# Editing an antibody against a SirA-like protein

The target is a SirA-like protein from Gammaproteobacteria: MIIAKTIDAKGLSCPLPLLKAKQGLHQIDAGECVEVLATDAGSVRDFHAFVALTAHVMVEFLEHQDHYRYVIQKA

The starting antibody Fv, with heavy (HC) and light (LC) chains each numbered sequentially: VH: EVQLVESGGGLIQPGGSLRLSCAASGFRFRIYPMSWVRQAPGKGLEWVSVIDIFGNAYYADSVKGRFTISRDNSKNTLYLQMSSLRAEDTAVYYCARNNFIRIEYWGQGTMVTVSS VL: DIQMTQSPFTLSASVGDRVTITCRASQSIGRRLNWYQQKPGKAPKLLIYAVNNLQSGVPSRFSGSESGTDFTLTISSLQPEDFATYYCQQQDLGTITFGQGTKVEIK

The predicted pose of the binder on its target:
């Protein structure tokens, strides 16, 4: 697993964490990953809906005490 | 600590109905998809159903029209309503918590026996 | 419907052996492939997710790989606690399919 880009979206409100993740995915090669850190709980639903509509894979979803961590592999 | 505790199993006649419950604790229930997986005695694992965080339900062909998955996020509880039970539904039924592409945590299972 | 064909069904091995279990998908599933371990009388346990990511607490002797629609679980040096049944599992939108299982027995 190669994390080509890490996006710190902590403190940002929906839909900004997802929008930054989409921008990051455009900037990397297929098979590489974007890591996103977010605090807004609405991001969980945004990312579920997003990956359901795409060929990308959520390789990691972790609920930490003070943030969420997402790792998305580009299709 | 993530805990999943199934209940409601038992012996039932063919054609009967049974409702399984799974009490969840130690995590934010509403943000995880949830599954039922069964295992007949001496056999492999068979997925039964999943319900996503939006409430959409999906079923294996073998149970469509007979089983209904549901969740109550206010009670942290997953349900499986089973009807028109058949002998081939005899199995241990596991409650499971999904994380996107994986089934991450499993309960201990509850036994359902469908027999005359 | 996606079929997962697992081989072998049964494998006899000794402590220290390298063990390889293969799972074939009937169509492309990308990286949506997980591996589970189950001991008699116990619930299954997740070992590997998304082809080659180890679940927390899983020993590094476990590894996964892919080639097209063929997926492989490898135990580099079999330990006494590794005698169990192993299942591959795919997840696509609204469908989940397990392989038939591979029982790893002591030789």
């Amino acid at each position: 697993m190669i994390i080509a880009k890490t996006i710190d979206a902590k403190g940002l409100s929906c839909p900004l964490p997802l929008l930054k993740a989409k921008q990051g995915l455009h900037q990397i090669d297929a098979g590489e990953c974007v890591e996103v850190l977010a605090t807004d709980a609405g991001s969980v639903r945004d990312f579920h809906a997003f990956v359901a509509l795409t060929a990308h894979v959520m390789v990691e979803f972790l609920e930490h005490q003070d943030h969420y961590r997402y790792v998305i592999q580009k299709a | 600590e993530v805990q999943l505790v199934e209940s409601g199993g038992g012996l039932i006649q063919p054609g009967g109905s049974l409702r399984l419950s799974c009490a969840a604790s130690g995590f934010r229930f509403r943000i995880y998809p949830m599954s039922w997986v069964r295992q007949a005695p001496g056999k492999g694992l068979e997925w039964v159903s999943v319900i996503d965080i939006f409430g959409n339900a999906y079923y294996a062909d073998s149970v469509k029209g007979r089983f209904t998955i549901s969740r109550d996020n206010s009670k942290n509880t997953l349900y499986l309503q089973m009807s028109s039970l058949r002998a081939e539904d005899t199995a241990v039924y596991y409650c499971a918590r999904n994380n996107f592409i994986r089934i991450e945590y499993w309960g201990q299972g509850t036994m359902v026996t469908v027999s005359s | 419907d996606i079929q997962m064909t697992q081989s072998p069904f049964t494998l006899s091995a000794s402590v220290g052996d390298r063990v390889t279990i293969t799972c074939r998908a009937s169509q492309s599933i990308g990286r949506r492939l997980n591996w589970y371990q189950q001991k008699p009388g116990k619930a299954p346990k997740l070992l590997i997710y998304a082809v080659n990511n180890l679940q927390s607490g899983v020993p590094s002797r476990f590894s996964g790989s892919e080639s097209g629609t063929d997926f492989t679980l490898t135990i580099s040096s079999l330990q006494p606690e590794d005698f169990a049944t192993y299942y591959c599992q795919q997840q696509d939108l609204g469908t989940i399919t397990f392989g038939q299982g591979t029982k790893v027995e002591i030789k």

Every structure here, and every gain, loss or lack of change in binding, is computed rather than measured.

## Step 1

What does HC F54->D do in CDR-H2?

Predicted binding is greatly reduced. The phenylalanine rests against helix residues R45, H48 and A49 of the target. Aspartate forms a salt bridge with R45 but loses the other two, and HC I31 loses target V44. Although HC R102 gains a hydrogen bond to the target's M58 backbone, the new polar contacts seem a poor trade for the ring's coverage.

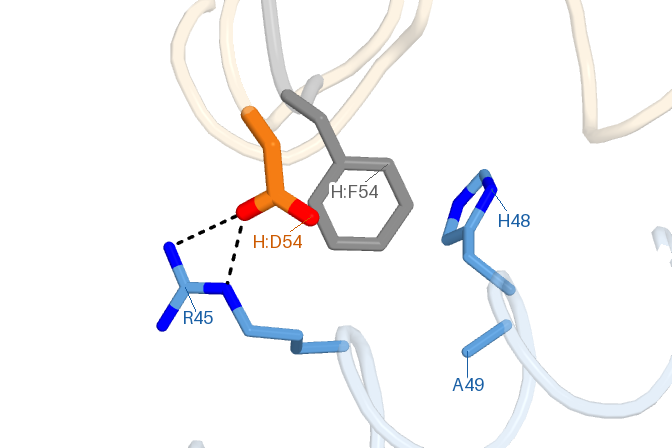
HC F54->D beside target R45, H48 and A49, with the old side chain gray, the new one orange and target residues blue. Only one of the repeated predictions is pictured each time, with dashes for its possible hydrogen bonds; the text counts only contacts that most of the models share.

## Step 2

How does HC R102->L, in CDR-H3, fare?

Computed binding goes down sharply. Arginine forms a salt bridge with target E60 and hydrogen-bonds to the backbone of target V59, both on a strand. Leucine's side chain can do neither and makes no lasting contact. Added packing between LC R31 and target Q73 apparently cannot compensate.

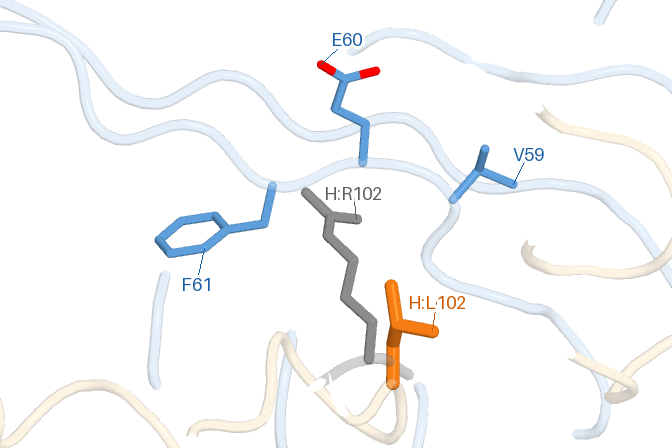
HC R102->L with target V59, E60 and F61.

## Step 3

What happens with HC R102->Y?

Predicted binding is again much reduced. The complex cannot be modelled reliably, so tyrosine's contacts are unknown. Both replacements remove the positive charge facing target E60, which suggests that arginine's charge and hydrogen bonding matter here. The starting design remains the current lead.

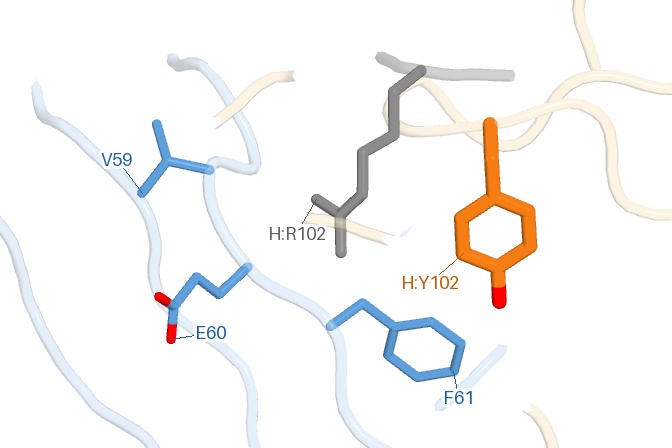
HC R102->Y with target V59, E60 and F61.

## Step 4

What follows from HC R28->T in CDR-H1?

Predicted binding is improved, and this design becomes the current lead. Arginine lies against target E63, forms a salt bridge with it and hydrogen-bonds to target Y68. Threonine makes only a hydrogen bond to E63, so the contacts alone do not explain the gain. Perhaps a short side chain costs less to hold in place than a long, flexible one.

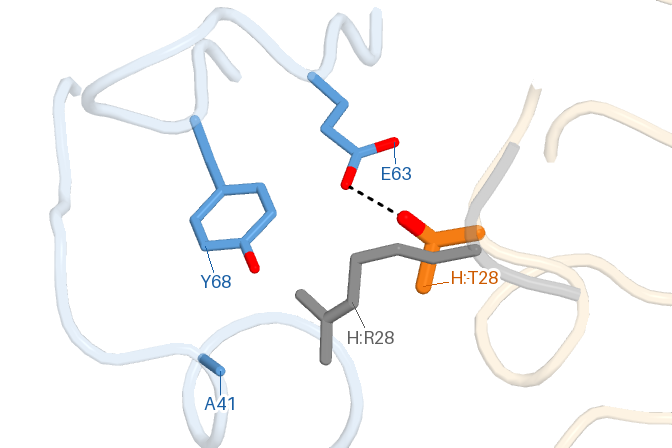
HC R28->T with target A41, E63 and Y68.

## Step 5

How does the current lead respond to LC D92->Q in CDR-L3?

Predicted binding is essentially unchanged, so the edit is set aside. Neither aspartate nor glutamine makes sustained contact with the target, which may be why removing the negative charge matters little.

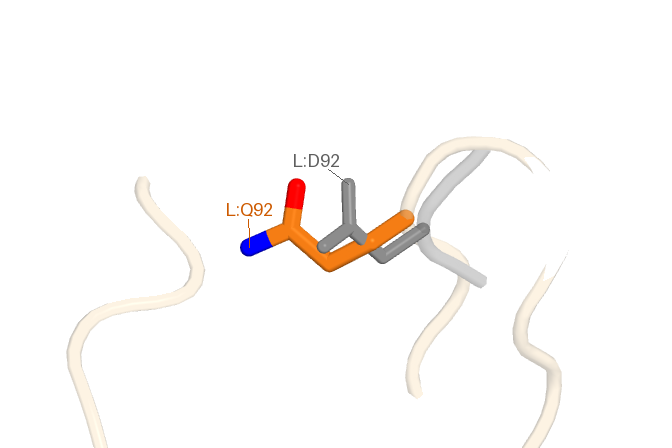
LC D92->Q, with no target residue close enough to draw.

## Step 6

What is the effect of LC L93->V, next along the loop?

Computed binding holds about level, and the current lead keeps its leucine. Both side chains touch A52 on the target's helix. The shorter valine seems sufficient for this small hydrophobic contact.

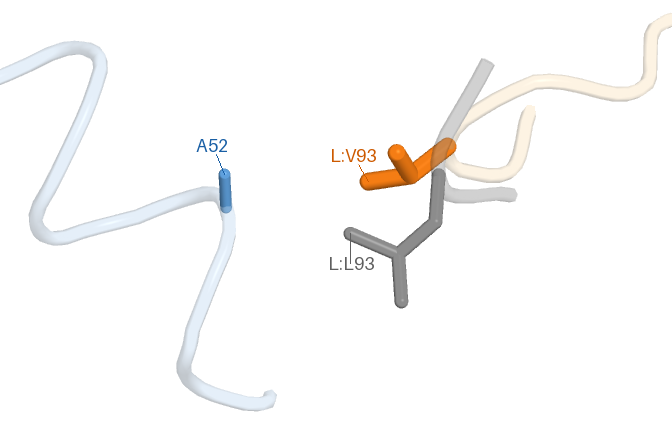
LC L93->V with target A52.

## Step 7

Where does HC I53->F, in CDR-H2, take the design?

Computed binding goes down, and the edit is dropped. Phenylalanine meets the same target residues as isoleucine, V44, R45 and H48, but HC I31 loses its contact with V44. The larger ring may disturb how its neighbours sit against the helix.

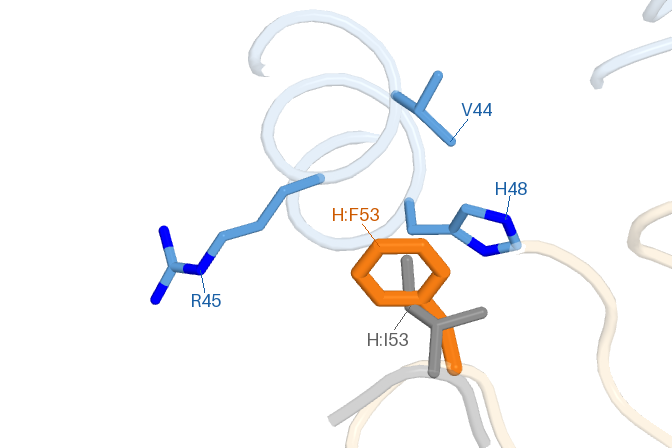
HC I53->F with target V44, R45 and H48.

## Step 8

How about HC I53->T?

Predicted binding is reduced by a wide margin. The smaller, more polar threonine loses target V44 and only grazes R45 and H48, while HC I31 picks up target E63. Taken with step 7, this suggests the site suits a medium-sized hydrophobic side chain, so isoleucine stays.

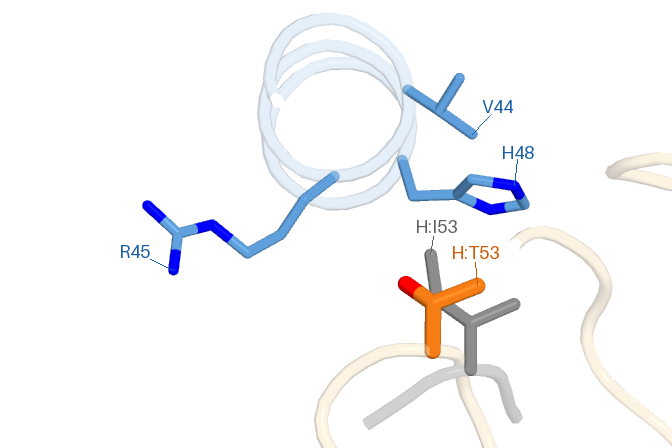
HC I53->T with target V44, R45 and H48.

## Step 9

What comes of LC R31->H + LC R32->L + LC L93->V, spanning CDR-L1 and CDR-L3?

Computed binding goes down steeply, and all three are discarded. LC R31 touches and hydrogen-bonds to target Q73, which histidine merely brushes. LC R32 hydrogen-bonds to the backbone of target loop residues T54 and H56, whereas leucine lies against target V57. Valine loses target A52, and HC I53 and HC N99 lose packing with target V44 and F61, respectively.

Since LC L93->V alone is neutral, the lost arginine hydrogen bonds are a likely cause, though the edits' shares cannot be separated.

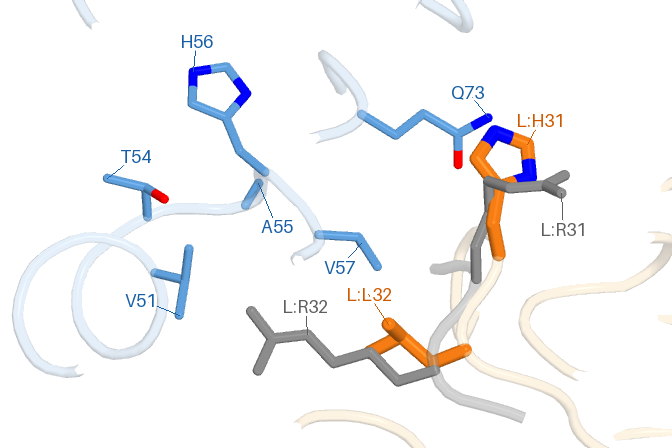
LC R31->H + LC R32->L with target V51, T54, A55, H56, V57 and Q73.

## Step 10

What does HC F54->W bring to CDR-H2?

Predicted binding is heavily reduced, so phenylalanine stays. Tryptophan touches the same target residues, R45, H48 and A49, leaving the drop unexplained by contacts. Its bulkier ring system may fit the helix less well.

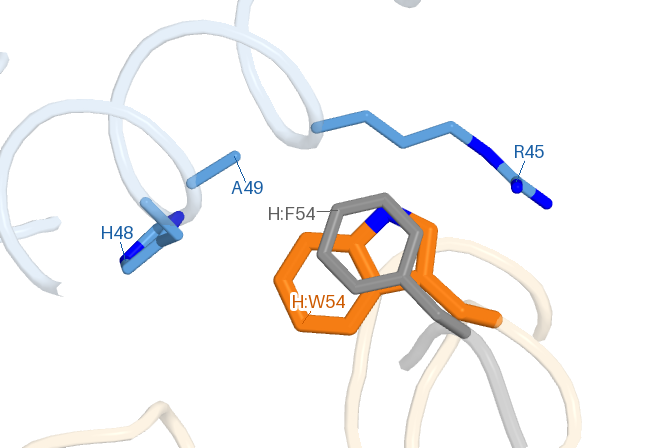
HC F54->W with target R45, H48 and A49.

## Step 11

How does LC Q91->K play out in CDR-L3?

Computed binding goes up, and the edit joins HC R28->T in the current lead. Neither glutamine nor lysine steadily touches the target, but framework residue LC Y49 gains packing against target E60. The benefit is probably indirect, perhaps through a small shift in nearby side chains or a more favorable charge balance.

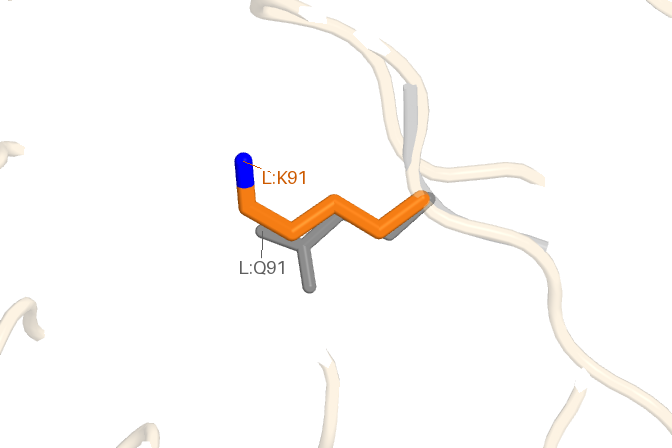
LC Q91->K, with no target residue near enough to show.

## Step 12

What results from HC A57->T in CDR-H2?

Predicted binding stays about the same, and the current lead is retained. Neither residue has a persistent target contact, so the added hydroxyl and methyl groups apparently have little to engage.

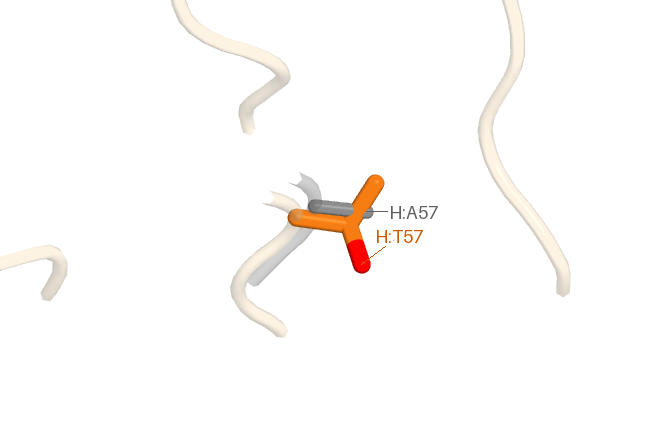
HC A57->T, with no target residue within drawing range.

## Step 13

What happens under HC N99->D + HC F100->Y + LC R31->K, in CDR-H3 and CDR-L1?

Predicted binding is severely reduced, and the set is rejected. In the current lead, HC N99 touches target F61 and hydrogen-bonds to its backbone. HC F100 nestles among target F47, H48, V51, M58 and F61, between helix and strand, and LC R31 engages target Q73.

The edited complex has no dependable model, so its contacts are unknown. Aspartate lacks asparagine's hydrogen-bond donor, tyrosine brings a hydroxyl to a mostly nonpolar site, and lysine is shorter than arginine. Any of these could contribute.

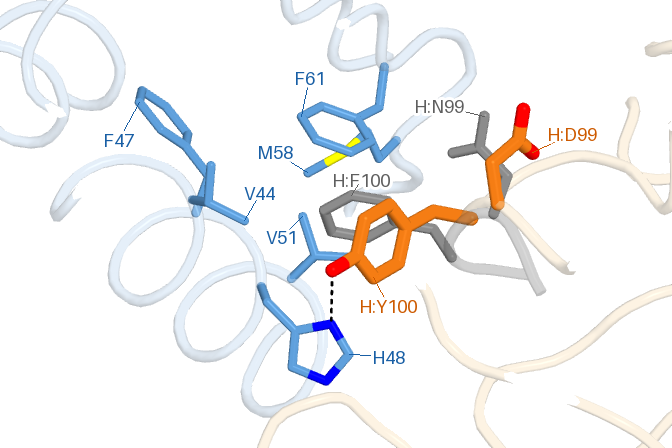
HC N99->D + HC F100->Y with target V44, F47, H48, V51, M58 and F61.

## Step 14

Where does HC F54->K leave the design?

Computed binding goes down, so the current lead stands. Lysine keeps contact with target R45, a like charge, but loses H48 and A49. HC I31 also loses target V44, and LC Y49 its packing against target E60. With aspartate, tryptophan and lysine all faring worse, phenylalanine's particular size and nonpolar face seem to matter more than charge.

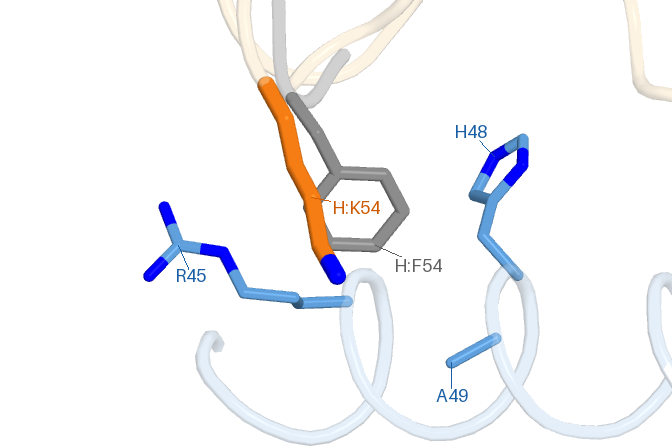
HC F54->K with target R45, H48 and A49.

## Step 15

What is the result of HC N98->L + HC I103->L + LC D92->Q, in CDR-H3 and CDR-L3?

Predicted binding is improved, and all three edits enter the current lead. None of these positions holds a target contact before or after, so contacts offer no explanation. LC D92->Q is neutral on an earlier lead, which hints at a role for the leucines, perhaps in shaping the loop that carries HC N99, F100 and R102. No edit can be credited individually.

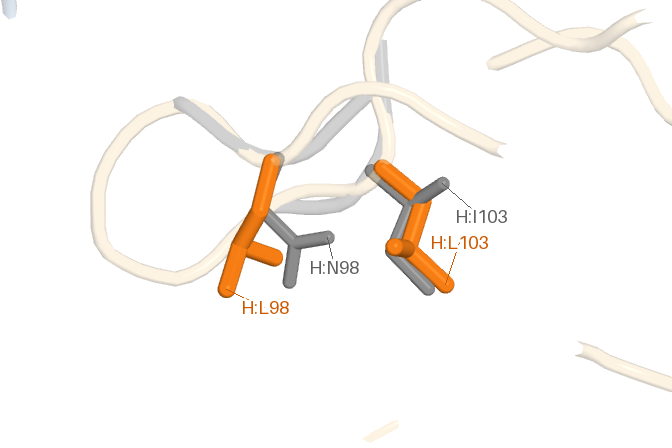
HC N98->L + HC I103->L, with no target residue close enough to draw.

## The resulting design

The best design overall carries HC R28->T + HC N98->L + HC I103->L + LC Q91->K + LC D92->Q. Its predicted binding is greatly improved over the start, and its interface is modelled with confidence.

Its sequence is: VH: EVQLVESGGGLIQPGGSLRLSCAASGFTFRIYPMSWVRQAPGKGLEWVSVIDIFGNAYYADSVKGRFTISRDNSKNTLYLQMSSLRAEDTAVYYCARLNFIRLEYWGQGTMVTVSS VL: DIQMTQSPFTLSASVGDRVTITCRASQSIGRRLNWYQQKPGKAPKLLIYAVNNLQSGVPSRFSGSESGTDFTLTISSLQPEDFATYYCQQKQLGTITFGQGTKVEIK

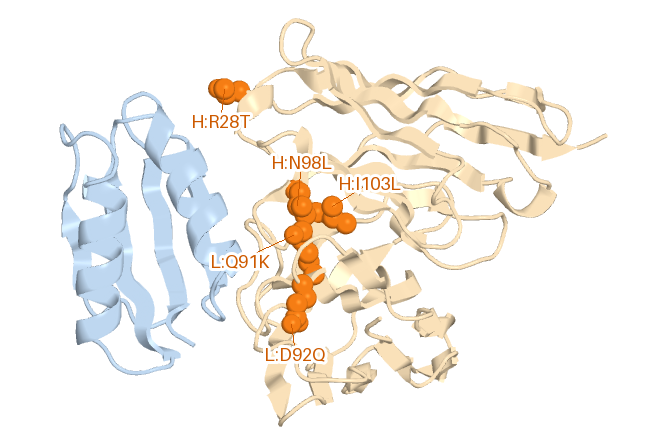
The whole final complex, with the target pale blue, the binder pale orange and side chains that differ from the start as orange spheres.

## What this target wants from a binder

Along the target's helix, from V44 to A49, the predictions favor closely sized hydrophobic side chains: isoleucine at HC 53 and phenylalanine at HC 54. Larger rings and polar or charged replacements all lower computed binding. HC F100 sits between helix and strand, with HC N99, I31 and Y32 also meeting target F61, although none of these is tested alone.

Along the strand, the predictions favor arginine at HC 102 for target E60 and the V59 backbone, with LC Y49 alongside. Opposite target E63, threonine at HC 28 is preferred to arginine. The arginines at LC 31 and 32, which hydrogen-bond to target Q73 and the loop around T54, also look worth keeping, on evidence from combined edits only.

Away from direct contact, the predictions favor lysine at LC 91 and the combination of leucines at HC 98 and 103 with glutamine at LC 92. They argue against trading helix packing for a salt bridge, adding bulk at HC 53 or 54, and removing the positive charge that faces target E60.